The target was a flagellar motor switch protein FliG C-terminal domain-containing protein from unclassified Rhodospirillales.

Target sequence: MDVSVNKTGQNTYVVALGEKRAVLNDKDMKKLLRQVVETLLPDVIKLAPRPEDLPFRLKHANIVGVQTFLKSVDHAELVVFLKATEKDGPLQKKMQGAMDPASRKAMTEDLAQLAKAEQPPAMVERAFKNLTLKLNELEASGVIAYDT

Starting binder: MSEKEEKERIIETLRKAYRWARFNYRFAKDIAERAEDPDSPEAQRARRAMPQLREFMYWLSSMIKKLLSQ

Modelled complex:
């Protein structure tokens, strides 16, 4: 099926799907894209982000979204997460760089205190899960976007 | 809203969809490459998603190109 987009009037666009035509504005384009994704990309919709994907997702997220994420999450869980991922240099640099100076100093001090003890696996798992839920919320609202 | 502004919003919507598709292509690739069991339903779904995303990106690019040429 041949697909095209053409202007037909002030703030009006027509999408051609073979011989059929649809009149679009930006709102309608967004609705069309949702339908295309749901119909033609079924395996993509089922790519459920897992807690272990959190470092990958944060490294690809827009910096303003990450700043909001860091302000939105529980501080204690964030400390646990950053400790558990301490060997991921790029992640550490991005996360701490996205913090204001006072928050970064507090985080550095909290991580130093944690360095003397291993965190229980259940605590680490809970931190990853809760942070993932928040990231999912911010992504759904458009605050978090990737590879911008 | 002006005609120019509406066109620019539509193009930006398409560009955001393109970036979303590109990220998910890279994410699906990462899932498939790091899977402990390459035959798991999750790994297989990721591998099926990649061509779906590639075709979607081509379609979006084509629409953006046509709008920019008008």
């Amino acid at each position: 099926m041949d697909v095209s987009v053409n202007k037909t009037g002030q703030n009006t666009y027509v999408v051609a799907l073979g011989e059929k035509r649809a009149v679009l504005n930006d709102k309608d384009m967004k609705k069309l894209l949702r339908q295309v994704v749901e119909t033609l990309l079924p395996d993509v919709i089922k790519l459920a982000p897992r807690p272990e994907d959190l470092p990958f997702r944060l490294k690809h997220a827009n910096i303003v979204g990450v700043q909001t994420f860091l302000k939105s999450v529980d501080h204690a869980e964030l400390v646990v997460f950053l400790k558990a991922t301490e060997k991921d240099g790029p992640l550490q640099k991005k996360m701490q760089g996205a913090m204001d100076p006072a928050s970064r100093k507090a985080m550095t001090e909290d991580l130093a205190q944690l360095a003397k003890a291993e965190q229980p696996p259940a605590m680490v798992e809970r931190a990853f899960k809760n942070l993932t839920l928040k990231l999912n919320e911010l992504e759904a609202s458009g605050v978090i976007a990737y590879d911008t | 809203m002006s005609e120019k502004e509406e066109k620019e919003r539509i193009i930006e919507t398409l560009r955001k969809a393109y970036r979303w598709a590109r990220f998910n292509y890279r994410f699906a690739k990462d899932i498939a490459e790091r899977a402990e069991d390459p035959d798991s339903p999750e790994a297989q779904r990721a591998r099926r998603a990649m061509p779906q995303l590639r075709e979607f990106m081509y379609w979006l690019s084509s629409m953006i190109k046509k709008l920019l040429s008008q």

All structures and effects described here are model predictions, and none was tested experimentally.

The first step was p.Arg48Pro + p.Met63Tyr + p.Gln70Glu. In the binder's second helix, Arg48 had salt-bridged target Asp43 and Met63 had touched target Val5, whose backbone hydrogen-bonded to the binder's terminal Gln70. The predicted effect on binding was unfavorable. The salt bridge and both Val5 contacts disappeared, and the binder shifted. Proline, which lacks charge and disrupts helices, may have contributed.

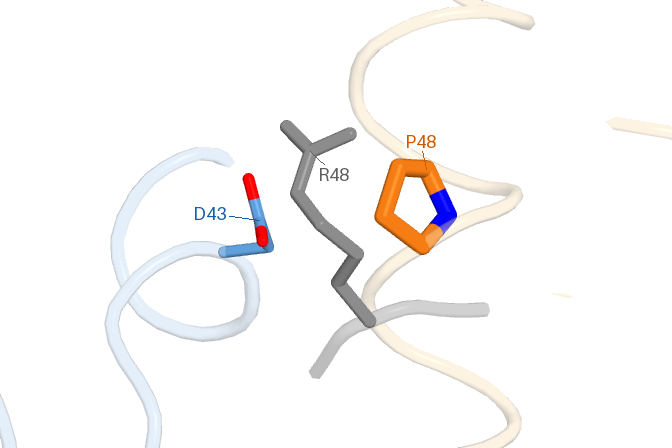
The p.Arg48Pro site beside target Asp43, with the old side chain gray, the new one orange and target residues blue. Here and below, any dashes link polar atoms that lie close in one sampled model; only those that persist from model to model count as bonds in the text.

Next came p.Phe23Tyr + p.Phe56Tyr. Phe23, in the first helix, had rested against target Phe56, His60, Tyr146 and Asp147, while the binder's own Phe56 had covered target Leu33, Val36, Val37 and Leu41. The pair was predicted to tighten binding and became the parent sequence. Both tyrosines kept those partners, so the contacts did not explain the gain.

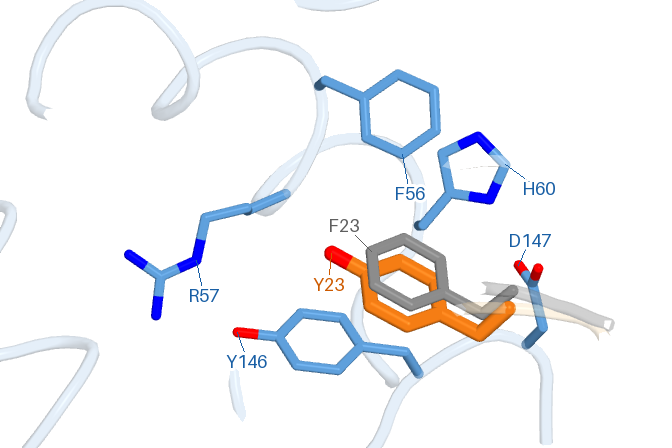
The p.Phe23Tyr change among target Phe56, His60, Tyr146 and Asp147.

With p.Leu53Glu + p.Tyr56Asp, acids replaced a leucine touching target Val44 and the tyrosine on the target's Leu33 to Leu41 patch. In the model, this severely impaired binding. No reliable placement of the binder emerged, plausibly because burying carboxylates against hydrocarbon is costly.

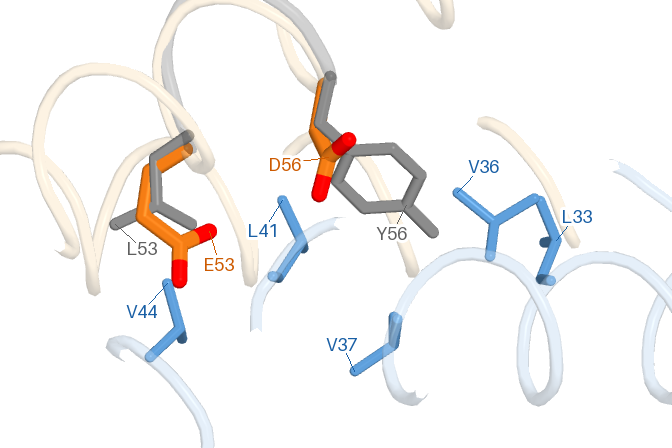
The p.Leu53Glu + p.Tyr56Asp variant overlaid on the earlier pose, near target Leu33, Val36, Val37, Leu41 and Val44.

The step p.Ile10Lys + p.Glu42Met altered a first-helix residue lying against target Asn25, Asp26 and Met29, and a second-helix residue grazing target Arg50. Carrying both, the binder was expected to bind worse than the parent sequence. Met42 reached target Leu47 and Arg50, but Lys10 found no stable partner, and hydrogen bonds to target Asp26 vanished as the binder moved. Position 10 seemed to need a nonpolar side chain.

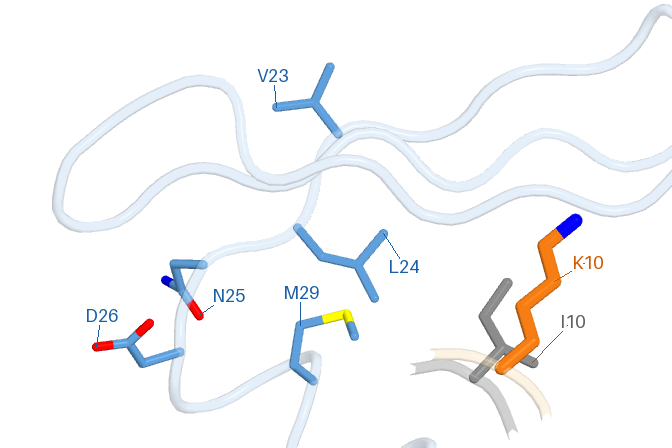
The p.Ile10Lys change near target Asn25, Asp26 and Met29.

In p.Arg9Ser + p.Trp59Leu + p.Lys65Arg, the outgoing Arg9 had touched target Asp26, Trp59 had lain on target Leu32, Leu33 and Val36, and Lys65 had lacked a lasting partner. The computed verdict was unfavorable. None of the replacements held a contact, and the binder shifted. Leucine was perhaps too small to stand in for the broad indole ring.

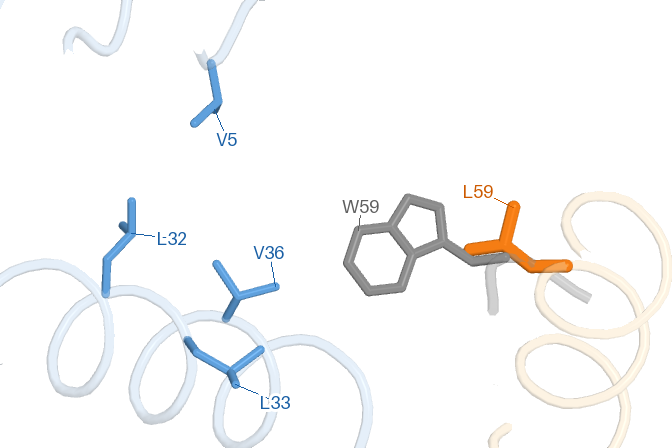
The p.Trp59Leu change near target Leu32, Leu33 and Val36.

The first helix then received p.Glu6Tyr + p.Thr13Leu + p.Phe27Leu. Glu6 and Thr13 had hydrogen-bonded to the backbone and side chain of target Asp26, respectively, and Phe27 had met target Pro49, Asp53 and Phe56. Binding was predicted to be much weaker. Leu27 kept its neighbors, but Tyr6 and Leu13 lost theirs in an altered pose. Either the missing polar anchors or the missing ring could have mattered.

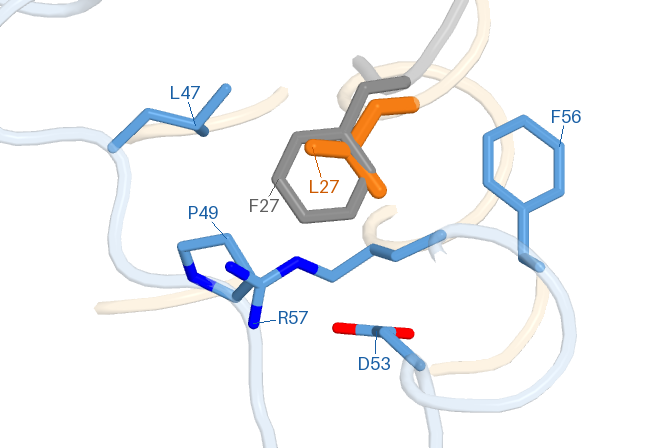
The p.Phe27Leu change beside target Pro49, Asp53 and Phe56.

The pair p.Ile10Met + p.Tyr56Phe replaced the isoleucine beside target Asp26 and Met29 and restored the original ring over target Val36 and Val37. Introducing it impaired predicted binding. Met10 added target Tyr13 and Phe56 kept the tyrosine's partners, but the hydrogen bonds to target Asp26 were lost, as was binder Leu14's contact with target Leu33. Neither change could be blamed individually.

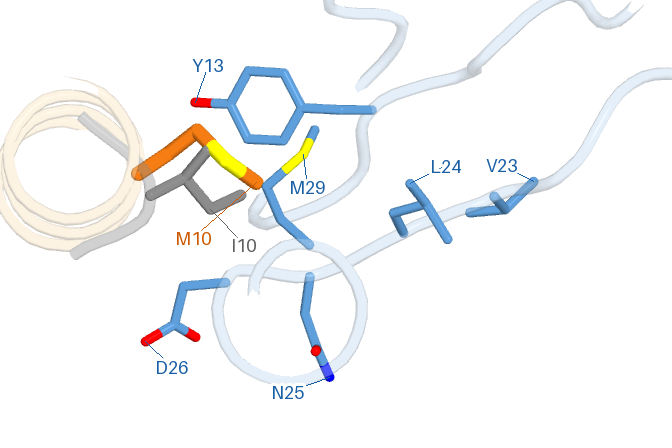
The p.Ile10Met change among target Tyr13, Asn25, Asp26 and Met29.

Before p.Leu14Tyr + p.Asp30Asn + p.Leu67Phe, Leu14 had nestled against target Met29 and Leu33, Asp30 had sat on target Phe56 near the like-charged target Asp53, and Leu67 had made no persistent contact. This variant was modelled as binding far worse than the parent sequence. Asn30 removed the repulsion, but Tyr14 and Phe67 engaged nothing steadily and the binder moved. Tyrosine may have been too bulky for the leucine's site.

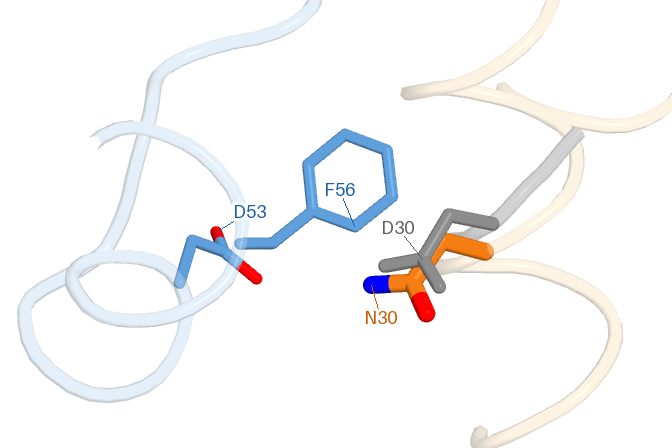
The p.Asp30Asn change beside target Asp53 and Phe56.

The combination p.Ile10Met + p.Asp30His + p.Lys66Asn revisited the isoleucine near target Met29 and the aspartate facing target Asp53, and replaced an unengaged lysine late in the second helix. The prediction was favorable, making this the parent sequence. His30 hydrogen-bonded to target Asp53, Asn66 to the backbone of target Val5, and Met10 reached target Tyr13. Binder Glu6 traded its bond to target Asp26 for a salt bridge with target Lys7. Since Met10 had also appeared in a weaker variant, the new polar pairings were the likelier explanation.

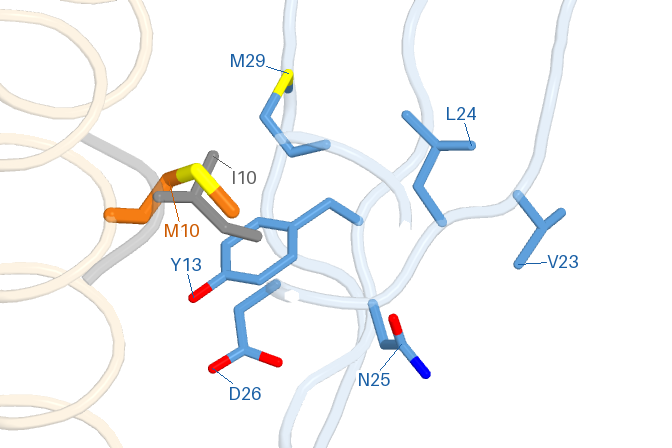
The p.Ile10Met side chain with target Tyr13, Asp26 and Met29.

Then came p.Arg22Glu + p.Gln52Arg + p.Leu60Phe. Arg22 had hydrogen-bonded to the backbone of target Asp147, Gln52 had touched target Leu41 and hydrogen-bonded to target Asp43, and Leu60 had brushed target Leu33. Much looser binding was predicted. Glu22 bonded to target Thr148, but Arg52 only skimmed target Leu40 and Phe60 had no steady partner in the shifted complex. A positive charge apparently could not replace the glutamine's fit against Asp43.

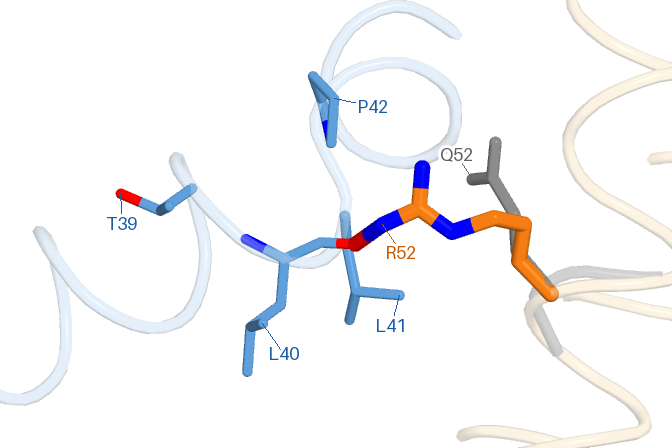
The p.Gln52Arg change near target Leu40 and Leu41, with the old binder overlaid on the new pose.

The changes p.Glu3Asp + p.Arg45Met concerned a glutamate just reaching target Lys7, Gly9 and Gln10, and an arginine lying along target Asp43 and Lys46. They had essentially no effect on predicted binding, and the parent sequence stayed. Asp3 formed a salt bridge with target Lys7, and Met45 kept the arginine's partners while adding target Leu47. Position 45 may have contributed mainly through its aliphatic length.

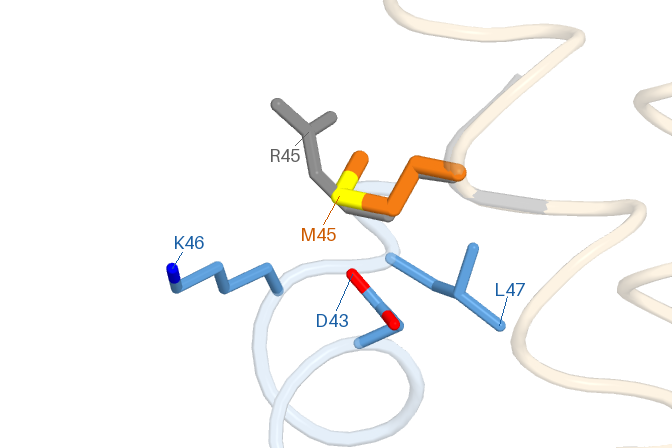
The p.Arg45Met change beside target Asp43, Lys46 and Leu47.

In p.Ala17Leu + p.Arg34Ile + p.Arg45Phe, Ala17 had been at the edge of target Leu33, Arg34 had salt-bridged target Glu52 and Asp53, and Arg45 had flanked target Asp43 and Lys46. The resulting binder was expected to bind far worse than the parent sequence. Leu17 settled against Leu33, but Phe45 kept only Lys46 and Ile34 hardly reached the target. Leaving the acidic pair without its counter-charge was a plausible cause.

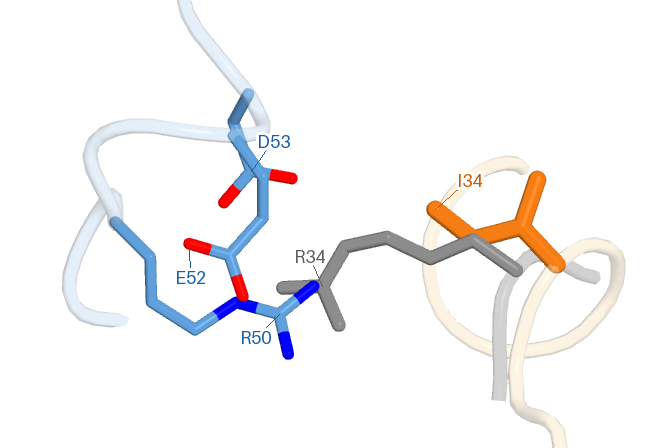
The p.Arg34Ile change near target Arg50, Glu52 and Asp53.

The second helix next took p.Leu53Ala + p.Trp59Phe + p.Ser62Lys. Leu53 had touched target Val44, Trp59 now lay against target Met1, Val3 and Leu40, and Ser62 had hydrogen-bonded to the backbone of target Val3. The computed effect was favorable, and all three changes entered the parent sequence. Phe59 fitted among target Val3, Leu17 and Val36, Lys62 salt-bridged target Asp2, and Ala53 nearly let go of Val44. A compact ring and a new charge pair may together have suited the target's N-terminal region.

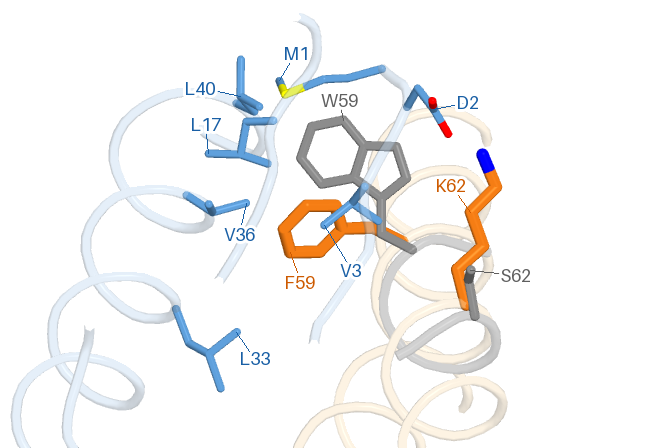
The p.Trp59Phe + p.Ser62Lys changes near target Asp2, Val3, Leu17 and Val36.

With p.Lys7Leu + p.Phe27Met + p.Ile31Arg, the first helix gave up a lysine touching the target's own Lys7, the ring on target Leu47, Pro49, Asp53 and Phe56, and an isoleucine on target Leu47. The model indicated much weaker binding. In the shifted pose, Leu7 made only glancing contact and Met27 lost Leu47 and Pro49. Arg31 salt-bridged target Asp53 but also approached the positive target Arg50. Poorer nonpolar cover of this loop may have outweighed the new bridge.

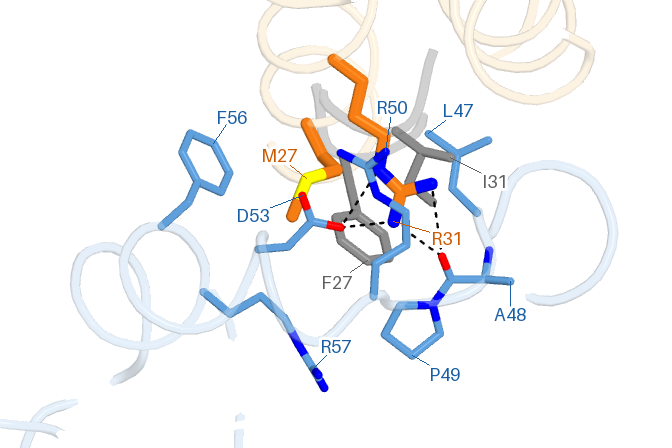
The p.Phe27Met + p.Ile31Arg changes near target Leu47, Pro49, Arg50, Asp53 and Phe56.

The step p.Ala49Val + p.Gln52Val + p.Phe59Ile replaced an alanine tucked against target Asp43, Val44 and Leu47, the glutamine bonded to target Asp43, and the ring beside target Val3, Leu17 and Val36. These changes sharply impaired modelled binding. The binder moved, both valines met target Ile45, and Ile59 lost steady contact. Valine could not supply the glutamine's hydrogen bonds, and three β-branched residues may also have strained the helix.

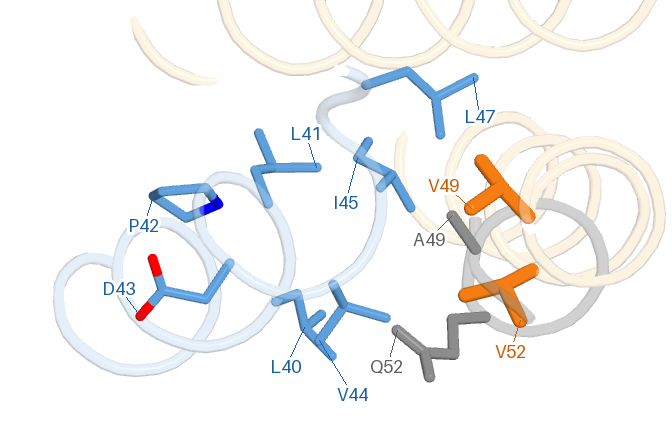
The p.Ala49Val + p.Gln52Val changes near target Asp43, Val44, Ile45 and Leu47.

Before p.Asn24Asp + p.Arg45Lys + p.Tyr56Asn, Asn24 had touched target Val44, Arg45 had by now salt-bridged target Asp43, and Tyr56 had covered target Val36, Val37 and Leu41. This variant was predicted to bind far worse than the parent sequence. In the altered pose, Lys45 bonded to the backbone of target Lys46, Asp24 scarcely met Val44, and Asn56 retained only Leu41. As with aspartate earlier, a small polar residue at 56 probably left the hydrophobic patch poorly covered.

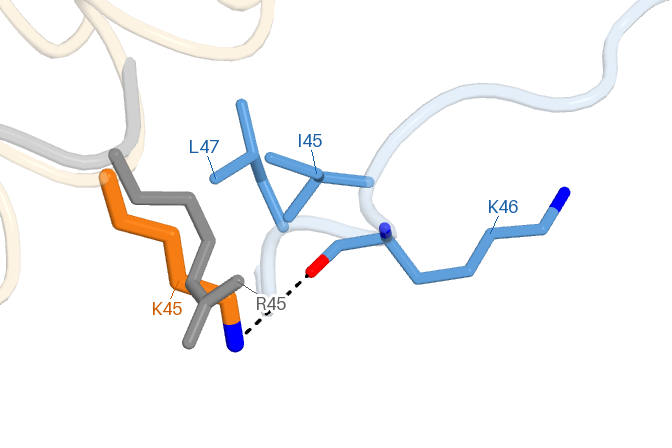
The p.Arg45Lys change near target Ile45, Lys46 and Leu47, with the old binder overlaid on the new pose.

The best design overall carried p.Ile10Met + p.Phe23Tyr + p.Asp30His + p.Leu53Ala + p.Phe56Tyr + p.Trp59Phe + p.Ser62Lys + p.Lys66Asn. It had a confidently modelled interface and was predicted to bind far better than the starting binder.

Final binder: MSEKEEKERMIETLRKAYRWARYNYRFAKHIAERAEDPDSPEAQRARRAMPQAREYMYFLSKMIKNLLSQ

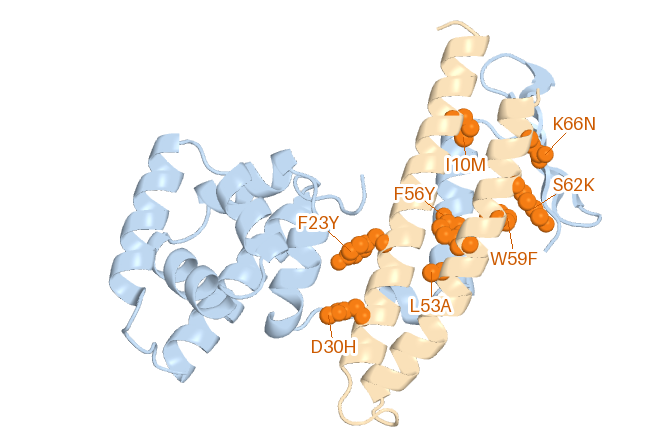
The whole final complex, with the target pale blue, the binder pale orange and side chains that differ from the start as orange spheres.

Because the changes came in groups, the preferences at single positions remained inferences. The predictions favored an aromatic core on the binder: Trp20 and Tyr56 over target Val37 and Leu41, Tyr23 and Phe27 around target Phe56, and Phe59 between target Val3 and Val36. Nonpolar side chains at binder positions 10, 14 and 31 covered target Met29, Leu33 and Leu47, respectively.

Around that core, they favored matched polar partners: binder His30 and Arg34 for target Asp53, Gln52 and Arg48 for target Asp43, Arg22 and Arg26 for target Asp147, Lys62 for target Asp2, Glu6 for target Lys7, and Asn66 for the backbone of target Val5. Binder position 45 tolerated methionine, and 53 tolerated alanine. The choices to avoid, on these predictions, were small polar residues at 56, aliphatic replacements for the rings at 27 and 59, lysine at 10, tyrosine at 14, and giving up Arg34 or Gln52.